The target is an integrase SAM-like N-terminal domain-containing protein from Acidobacteriota.

Target sequence: MRSLQAWVSRRVGGWSLVRARGTMVRYRYREDVLTWLTRHGVCPRPSTPPALAHEFVNDLYRYELRRLREQLVSGTIPRIGYADRVVALRRKYPLVSLRPSEWAEPVS

Starting minibinder sequence: MDKEIVKELKELVGDVSSEEIEKFYELAAKAEENGDDKDEEKFRILGIEFSPYTAAKLLLATKDPKIRKFLKALLKEGIEEIKKEEEE

Co-folded model of the target and the binder:
């Protein structure tokens, strides 16, 4: 039986549309930041600028917040407890409280 | 399965059936839940690797048209690969 996991295991990085600028600047990400990024399914390389990784995580957070608000407006979830859901969502995204420069430092 | 997410993905990706998107999303979510990062290649965008589940969520999340176009292509290729494996 085949699965997406098997498909993912066979995929190579050839799907990446990466402009190769990493030979000029490399970054050392903080280990706690990498742990959270992995939880989000976001895995930077040493050539990945922290501003770029930050943009992706911020997009994910804003999407989840927008979705939660849409569910409130549509009546899918009740108004009671909404603030608790927003707080819970925010706790999943502590990285958005850090500036991109705080995620990693350039190395030479 | 969240039918609204599938509907949004179908509208963004195009040229794929709702069933194909449902299968992709369900498999991606299961892979993410099981934490199988160690044994699998990830999608790579602009020097960053993403799980397939996160890539699908980013397609819904991003406002950048270049990134959206790239993610659409990735999801289409992933769906086609699933179809190819099922033909065997």
């Amino acid at each position: 039986m085949r699965s997406l996991q098997a498909w993912v295991s066979r995929r190579v990085g050839g799907w990446s549309l990466v402009r190769a600028r990493g030979t000029m600047v490399r970054y050392r990400y903080r280990e706690d930041v990498l742990t959270w990024l992995t939880r989000h399914g976001v895995c930077p390389r040493p050539s990945t600028p922290p501003a770029l990784a930050h943009e992706f995580v911020n997009d994910l957070y804003r999407y989840e917040l927008r979705r939660l608000r849409e569910q409130l407006v549509s009546g899918t979830i009740p108004r009671i407890g909404y603030a608790d859901r927003v707080v819970a969502l925010r706790r999943k995204y502590p990285l958005v409280s850090l500036r991109p420069s705080e995620w990693a430092e350039p190395v030479s | 399965m969240d039918k609204e997410i599938v509907k949004e993905l179908k509208e963004l990706v195009g040229d794929v059936s709702s069933e194909e998107i449902e299968k992709f999303y369900e498999l991606a979510a299961k892979a993410e839940e099981n934490g199988d990062d160690k044994d699998e290649e990830k999608f790579r965008i602009l020097g960053i690797e993403f799980s397939p589940y996160t890539a699908a969520k980013l397609l819904l999340a991003t406002k950048d048209p270049k990134i959206r176009k790239f993610l659409k292509a990735l999801l289409k290729e992933g769906i086609e690969e699933i179809k190819k494996e099922e033909e065997e």

All structures and binding changes described here are computational predictions, not experimental observations.

## Variant 1: E49R

Binder loop residue E49 has no assignable contacts, because the starting design cannot be placed reliably on the target. Predicted affinity for the E49R variant goes up, and it becomes the template for further substitutions. R49 rests against target C43, and their backbones form a hydrogen bond. That bond does not require arginine, so it leaves the side chain's advantage unexplained.

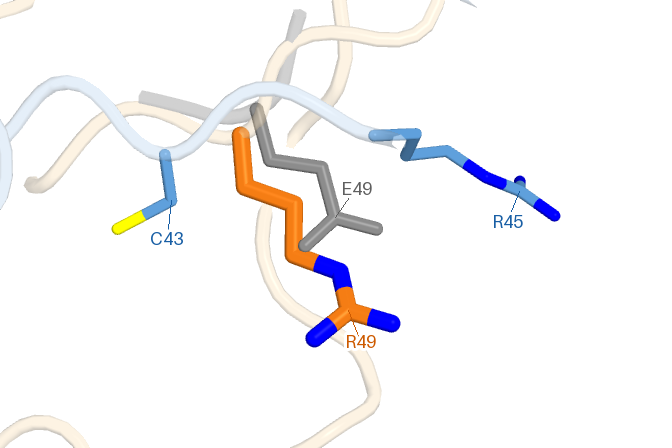
E49R with target C43 and R45; the old side chain is gray, the new one orange and target residues blue. These views use one predicted model apiece and draw its polar contacts as dashes; a bond that most other predictions lack is treated as absent in the text.

## Variant 2: E88R

The binder's terminal E88 makes no persistent target contact. When E88R is introduced, the modelled complex is about as tight, and the template is retained. R88 also stays off the interface, which probably explains the tolerance.

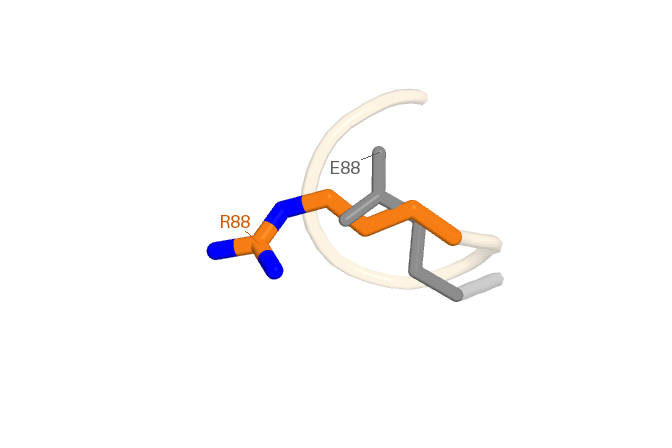
E88R, with the earlier binder superposed on the new pose and no target residue nearby.

## Variant 3: D39E+F50L+L60M

In the template, loop residue F50 touches target V42 and F56, L60 touches target Y63, and D39 has no stable partner. The variant is predicted to be a weaker binder and is dropped. It has no reliable binding mode. Disturbed hydrophobic packing is plausible, but no single substitution can be blamed.

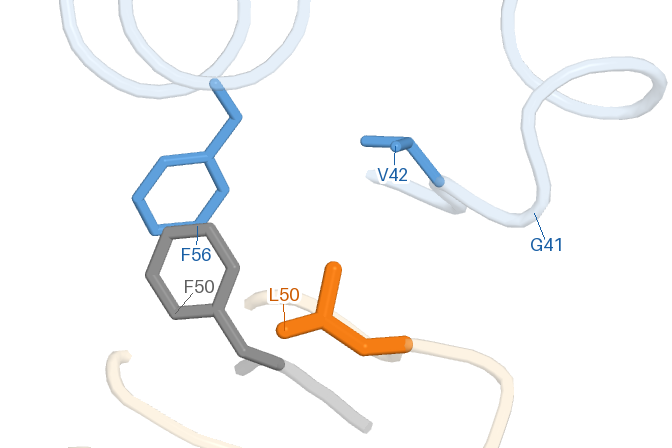
F50L with target G41, V42 and F56.

## Variant 4: F50M+L74E

Binder F50 lies against target V42 and F56, and L74, in helix 5, against target W7. F50M+L74E is predicted to enhance affinity greatly and is carried forward. M50 keeps target F56, and E74 keeps target W7. The binder shifts, gaining a hydrogen bond from E8 to target Y63 and a salt bridge from E40 to target R45. These may contribute, although the two substitutions' effects cannot be separated.

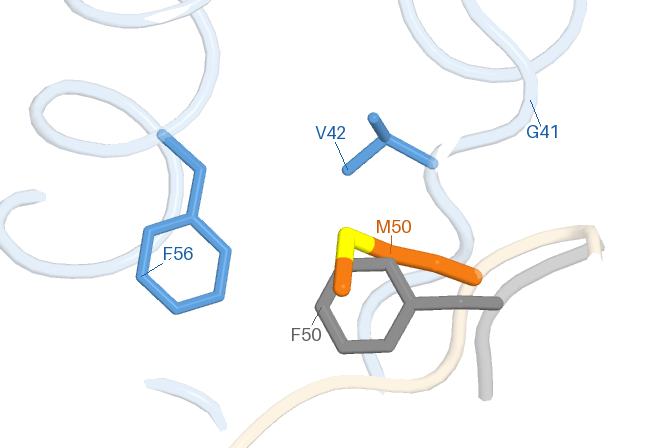
F50M with target G41, V42 and F56.

## Variant 5: I67T+E74D+E77R

Along binder helix 5, I67 contacts target F56, while E74 and E77 contact target W7. The triple substitution boosts computed affinity, giving a new template. In an altered pose, T67 still meets target F56, D74 forms a salt bridge with target R11 and touches W15, and R77 hydrogen-bonds to the backbone of target R10. Together they may better suit this arginine-rich target helix.

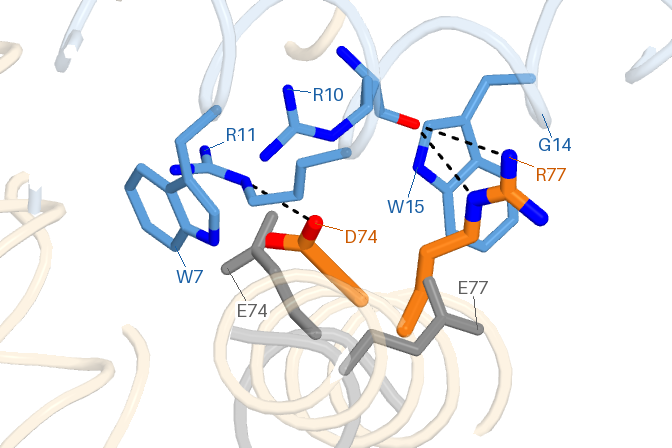
E77R and E74D with target W7, R10, R11 and W15.

## Variant 6: I48V+E81V

Binder loop residue I48 nestles among target V42, P44, T48, L52, A53 and F56, and E81 pairs with target R10. Predicted affinity stays about the same, and neither substitution is kept. The smaller V48 retains target V42, T48 and F56, while V81 meets target W7 and R10. New packing may offset the lost salt bridge.

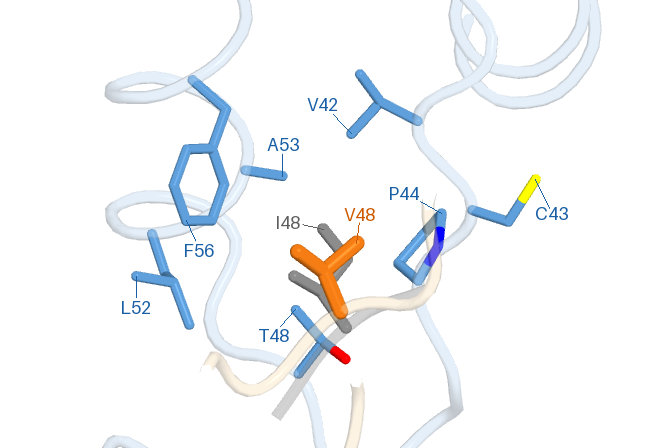
I48V with target V42, T48, L52, A53 and F56.

## Variant 7: E4M

E4, in binder helix 1, only grazes target R67. With E4M, the modelled complex is essentially no tighter or weaker, so the template stands. M4 packs against target R67, a gain perhaps cancelled by loss of the bond between binder E8 and target Y63.

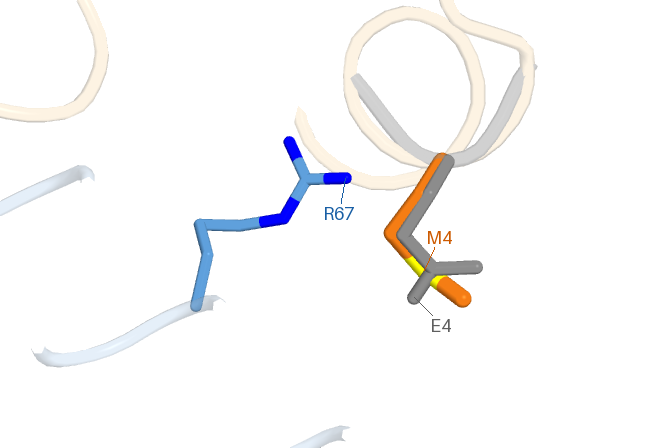
E4M with target R67.

## Variant 8: L27R+E81M

L27, in binder helix 2, contacts target L4 and W7, and E81 forms a salt bridge with target R10. Set against the template, the variant is a weaker predicted binder and is discarded. Neither new residue engages the target, and binder F24 loses target W7 and R11 as the pose moves. Lost packing and lost charge pairing may both matter.

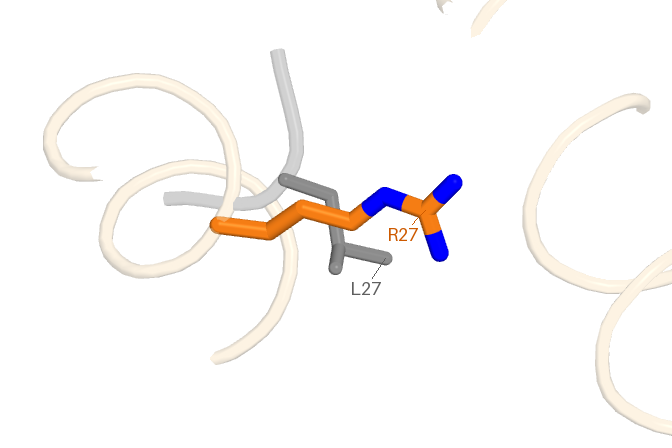
L27R, with the earlier binder superposed on the new pose and no target residue nearby.

## Variant 9: D74L

Binder D74 pairs with target R11 and touches target W15. D74L is predicted to reduce affinity sharply and is not kept. Leucine merely brushes target W7, and the repositioned binder also loses the salt bridge from D37 to target R11. A negative charge seems to suit this basic surface better than a hydrocarbon.

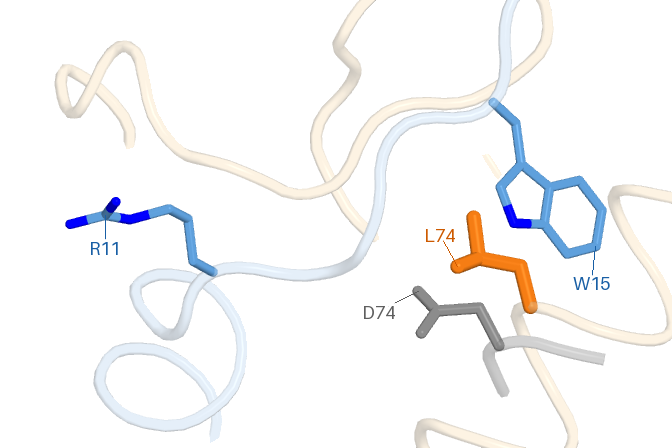
D74L with target R11 and W15.

## Variant 10: T62A+D74L

Binder loop residue T62 lightly contacts target D59, while D74 engages target R11 and W15. The pair severely compromises predicted affinity and is rejected. No dependable pose emerges. Since D74L alone is damaging, the effect of T62A is unclear.

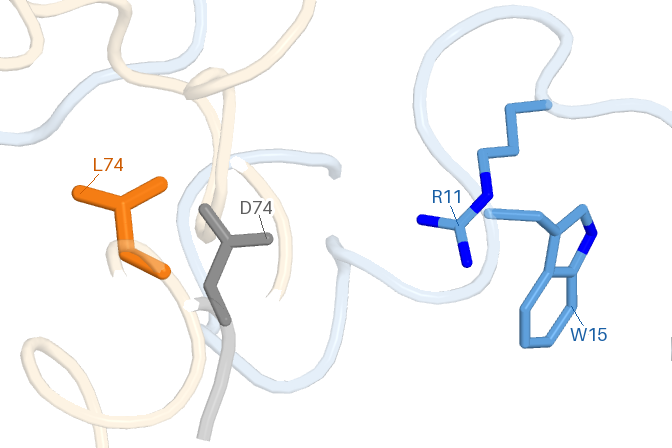
D74L with target R11 and W15.

## Variant 11: M50F

Binder M50 contacts target F56. Predicted affinity rises with the M50F reversion, which becomes the template. F50 reaches both target V42 and F56, suggesting that a ring covers this hydrophobic patch better. Elsewhere, binder T62 gains a hydrogen bond to target D59. In hindsight, L74E may have driven the gain in variant 4, although the background differs.

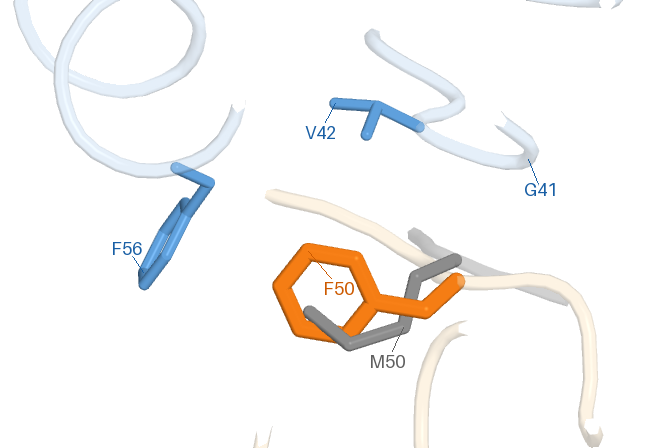
M50F with target G41, V42 and F56.

## Variant 12: D74L

In the new template, D74 still forms a salt bridge with target R11. When D74L is introduced here, the modelled complex is much weaker, so aspartate stays. L74 finds no stable partner, and binder F43 leaves target P44 and R45 as the pose changes. This again points to the value of the negative charge.

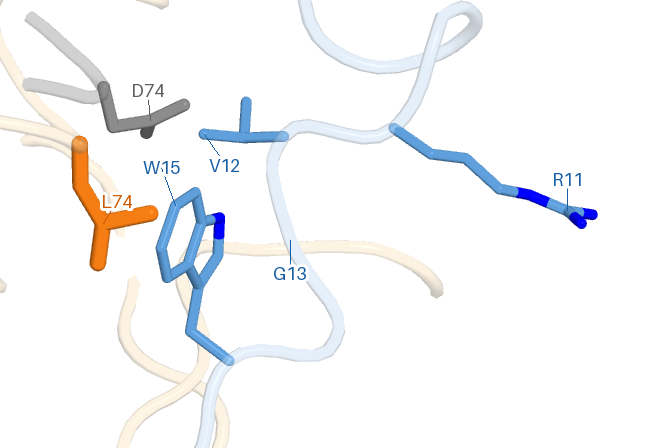
D74L with target R11, V12, G13 and W15.

## Variant 13: L46I

L46, in binder helix 3, makes marginal contact with target R21 and L52. The L46I variant is predicted to be a far weaker binder and is set aside. I46 instead meets target W15, S16 and R19, while binder F43 and T62 lose contacts. Branching next to the backbone, which helices accommodate less readily, may cause this rearrangement.

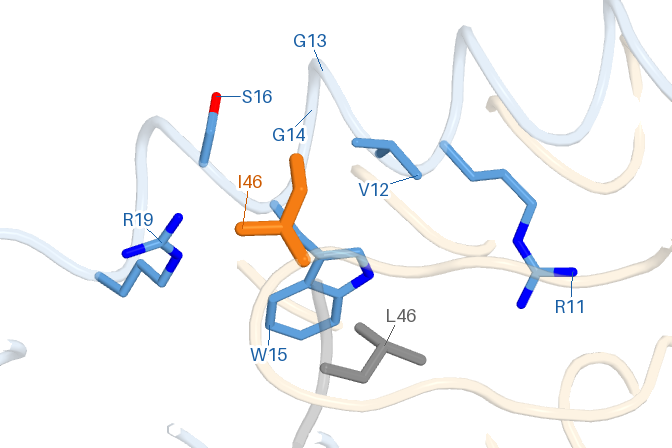
L46I with target W15, S16 and R19, with the earlier binder superposed on the new pose.

## Variant 14: R49E+T67N

Binder R49 lies along target C43, while T67 hydrogen-bonds to target R21 and touches target F56. R49E+T67N is predicted to reduce affinity greatly and is not adopted. In the shifted complex, E49 keeps only the backbone bond to target C43, and N67 disengages. Either loss could be responsible.

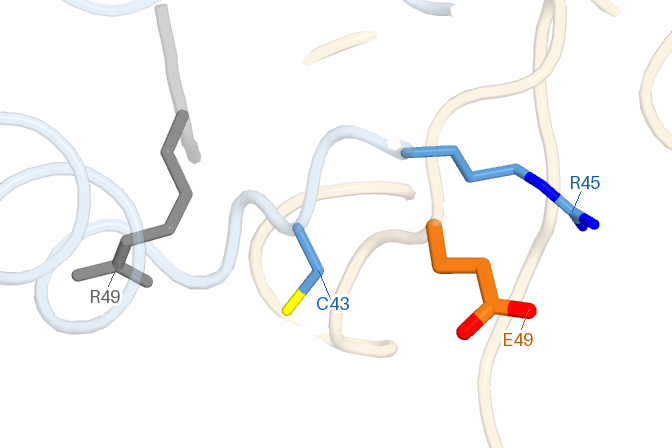
R49E with target C43 and R45, with the earlier binder superposed on the new pose.

## Variant 15: A61K

A61, in binder helix 4, sits against target Y63. A61K strongly compromises computed affinity, and alanine is retained. The binder can no longer be placed with confidence, probably because a long, charged side chain does not fit where a methyl group did.

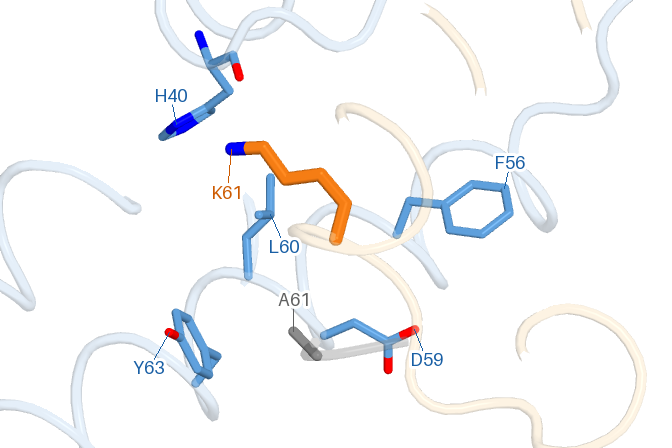
A61K superposed on the earlier pose, with target D59, L60 and Y63.

## Variant 16: T62N+E85I

Binder T62 hydrogen-bonds to target D59, and E85, in helix 5, pairs with target R10. Predicted affinity falls steeply, and the variant is dropped. The pose shifts, with N62 preserving the hydrogen bond and I85 making no lasting contact. The missing salt bridge is a plausible cause, but is not tested alone.

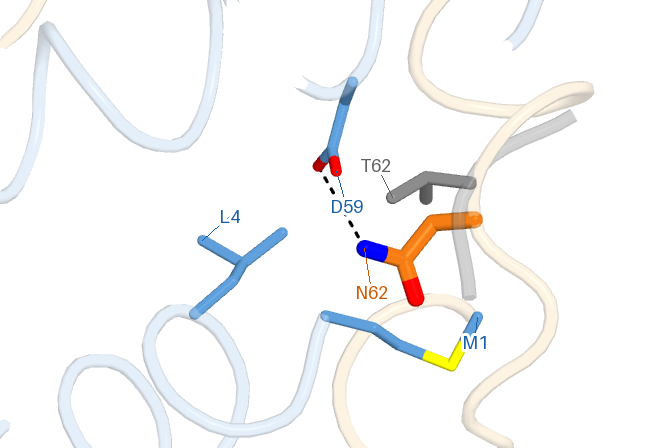
T62N with target M1, L4 and D59, with the earlier binder superposed on the new pose.

## Variant 17: R49V+K66W

Binder R49 contacts target C43, and K66, in helix 5, skims target V18 and R21. With both substitutions, the modelled complex is far weaker, and the template stands. V49 keeps the backbone bond to target C43 without the packing, while W66 meets target W7 and R10. The bulky indole may pull the binder out of position, though V49 could also contribute.

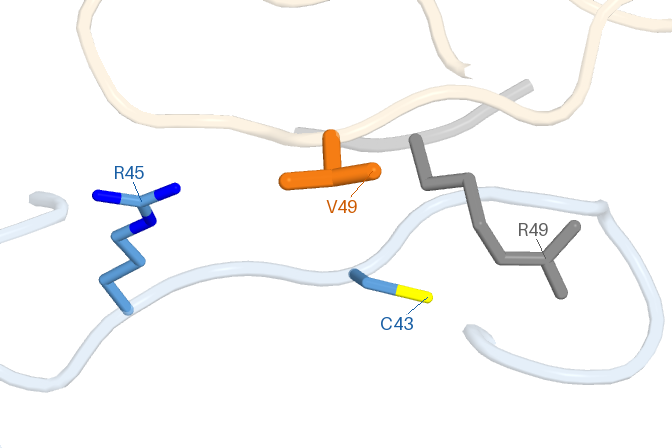
R49V with target C43 and R45, with the earlier binder superposed on the new pose.

## Variant 18: K38I+D74E

Binder loop residue K38 has no regular partner, whereas D74 pairs with target R11. The double substitution spares predicted affinity but is not carried forward. The pose moves, and neither new residue holds a target contact. An acidic residue at position 74 may therefore matter more than that particular salt bridge.

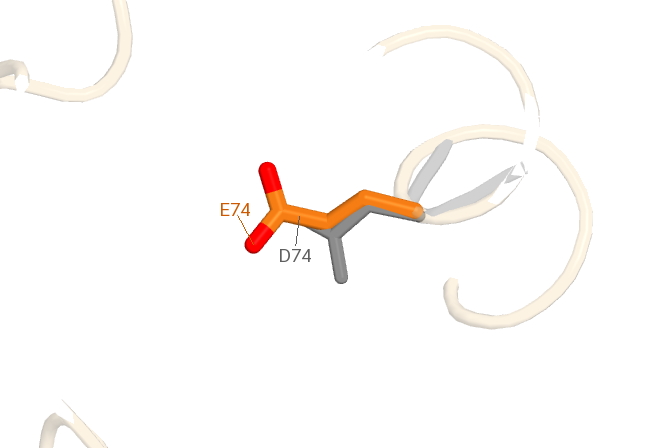
D74E, with the earlier binder superposed on the new pose and no target residue nearby.

## Final design and target preferences

The best design is variant 11, which differs from the start by E49R+I67T+L74D+E77R. It is predicted to bind far more strongly, through a confidently modelled interface.

Final sequence: MDKEIVKELKELVGDVSSEEIEKFYELAAKAEENGDDKDEEKFRILGIRFSPYTAAKLLLATKDPKTRKFLKADLKRGIEEIKKEEEE

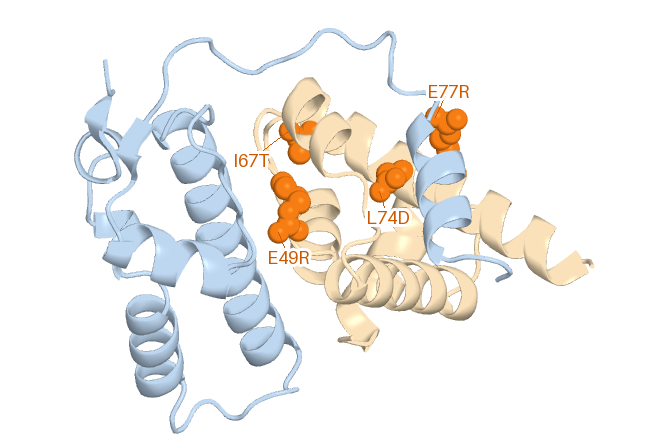
The final complex, with the target pale blue, the binder pale orange and side chains that differ from the start as orange spheres.

The predictions favor a hydrophobic center, with an aliphatic residue at binder position 48 and phenylalanine at 50 covering target V42 and F56. Alongside, the backbones of binder R49 and S51 bond to target C43 and G41, and arginine is preferred to glutamate at 49. Binder L58, L60 and a small A61 extend the packing across target F56, L60 and Y63, while binder F24 and L27 cover target W7.

Around this center, the favored design offers acids to target arginines, most clearly at binder position 74 near target R11, and also at 81 and 85 beside target R10. Binder threonines 62 and 67 supply hydrogen bonds to target D59 and R21.

The predictions disfavor leucine at binder position 74, lysine at 61 and isoleucine at 46. On less direct evidence, they also argue against charging position 27, removing the acid at 85, or displacing binder F43 from target P44 and R45.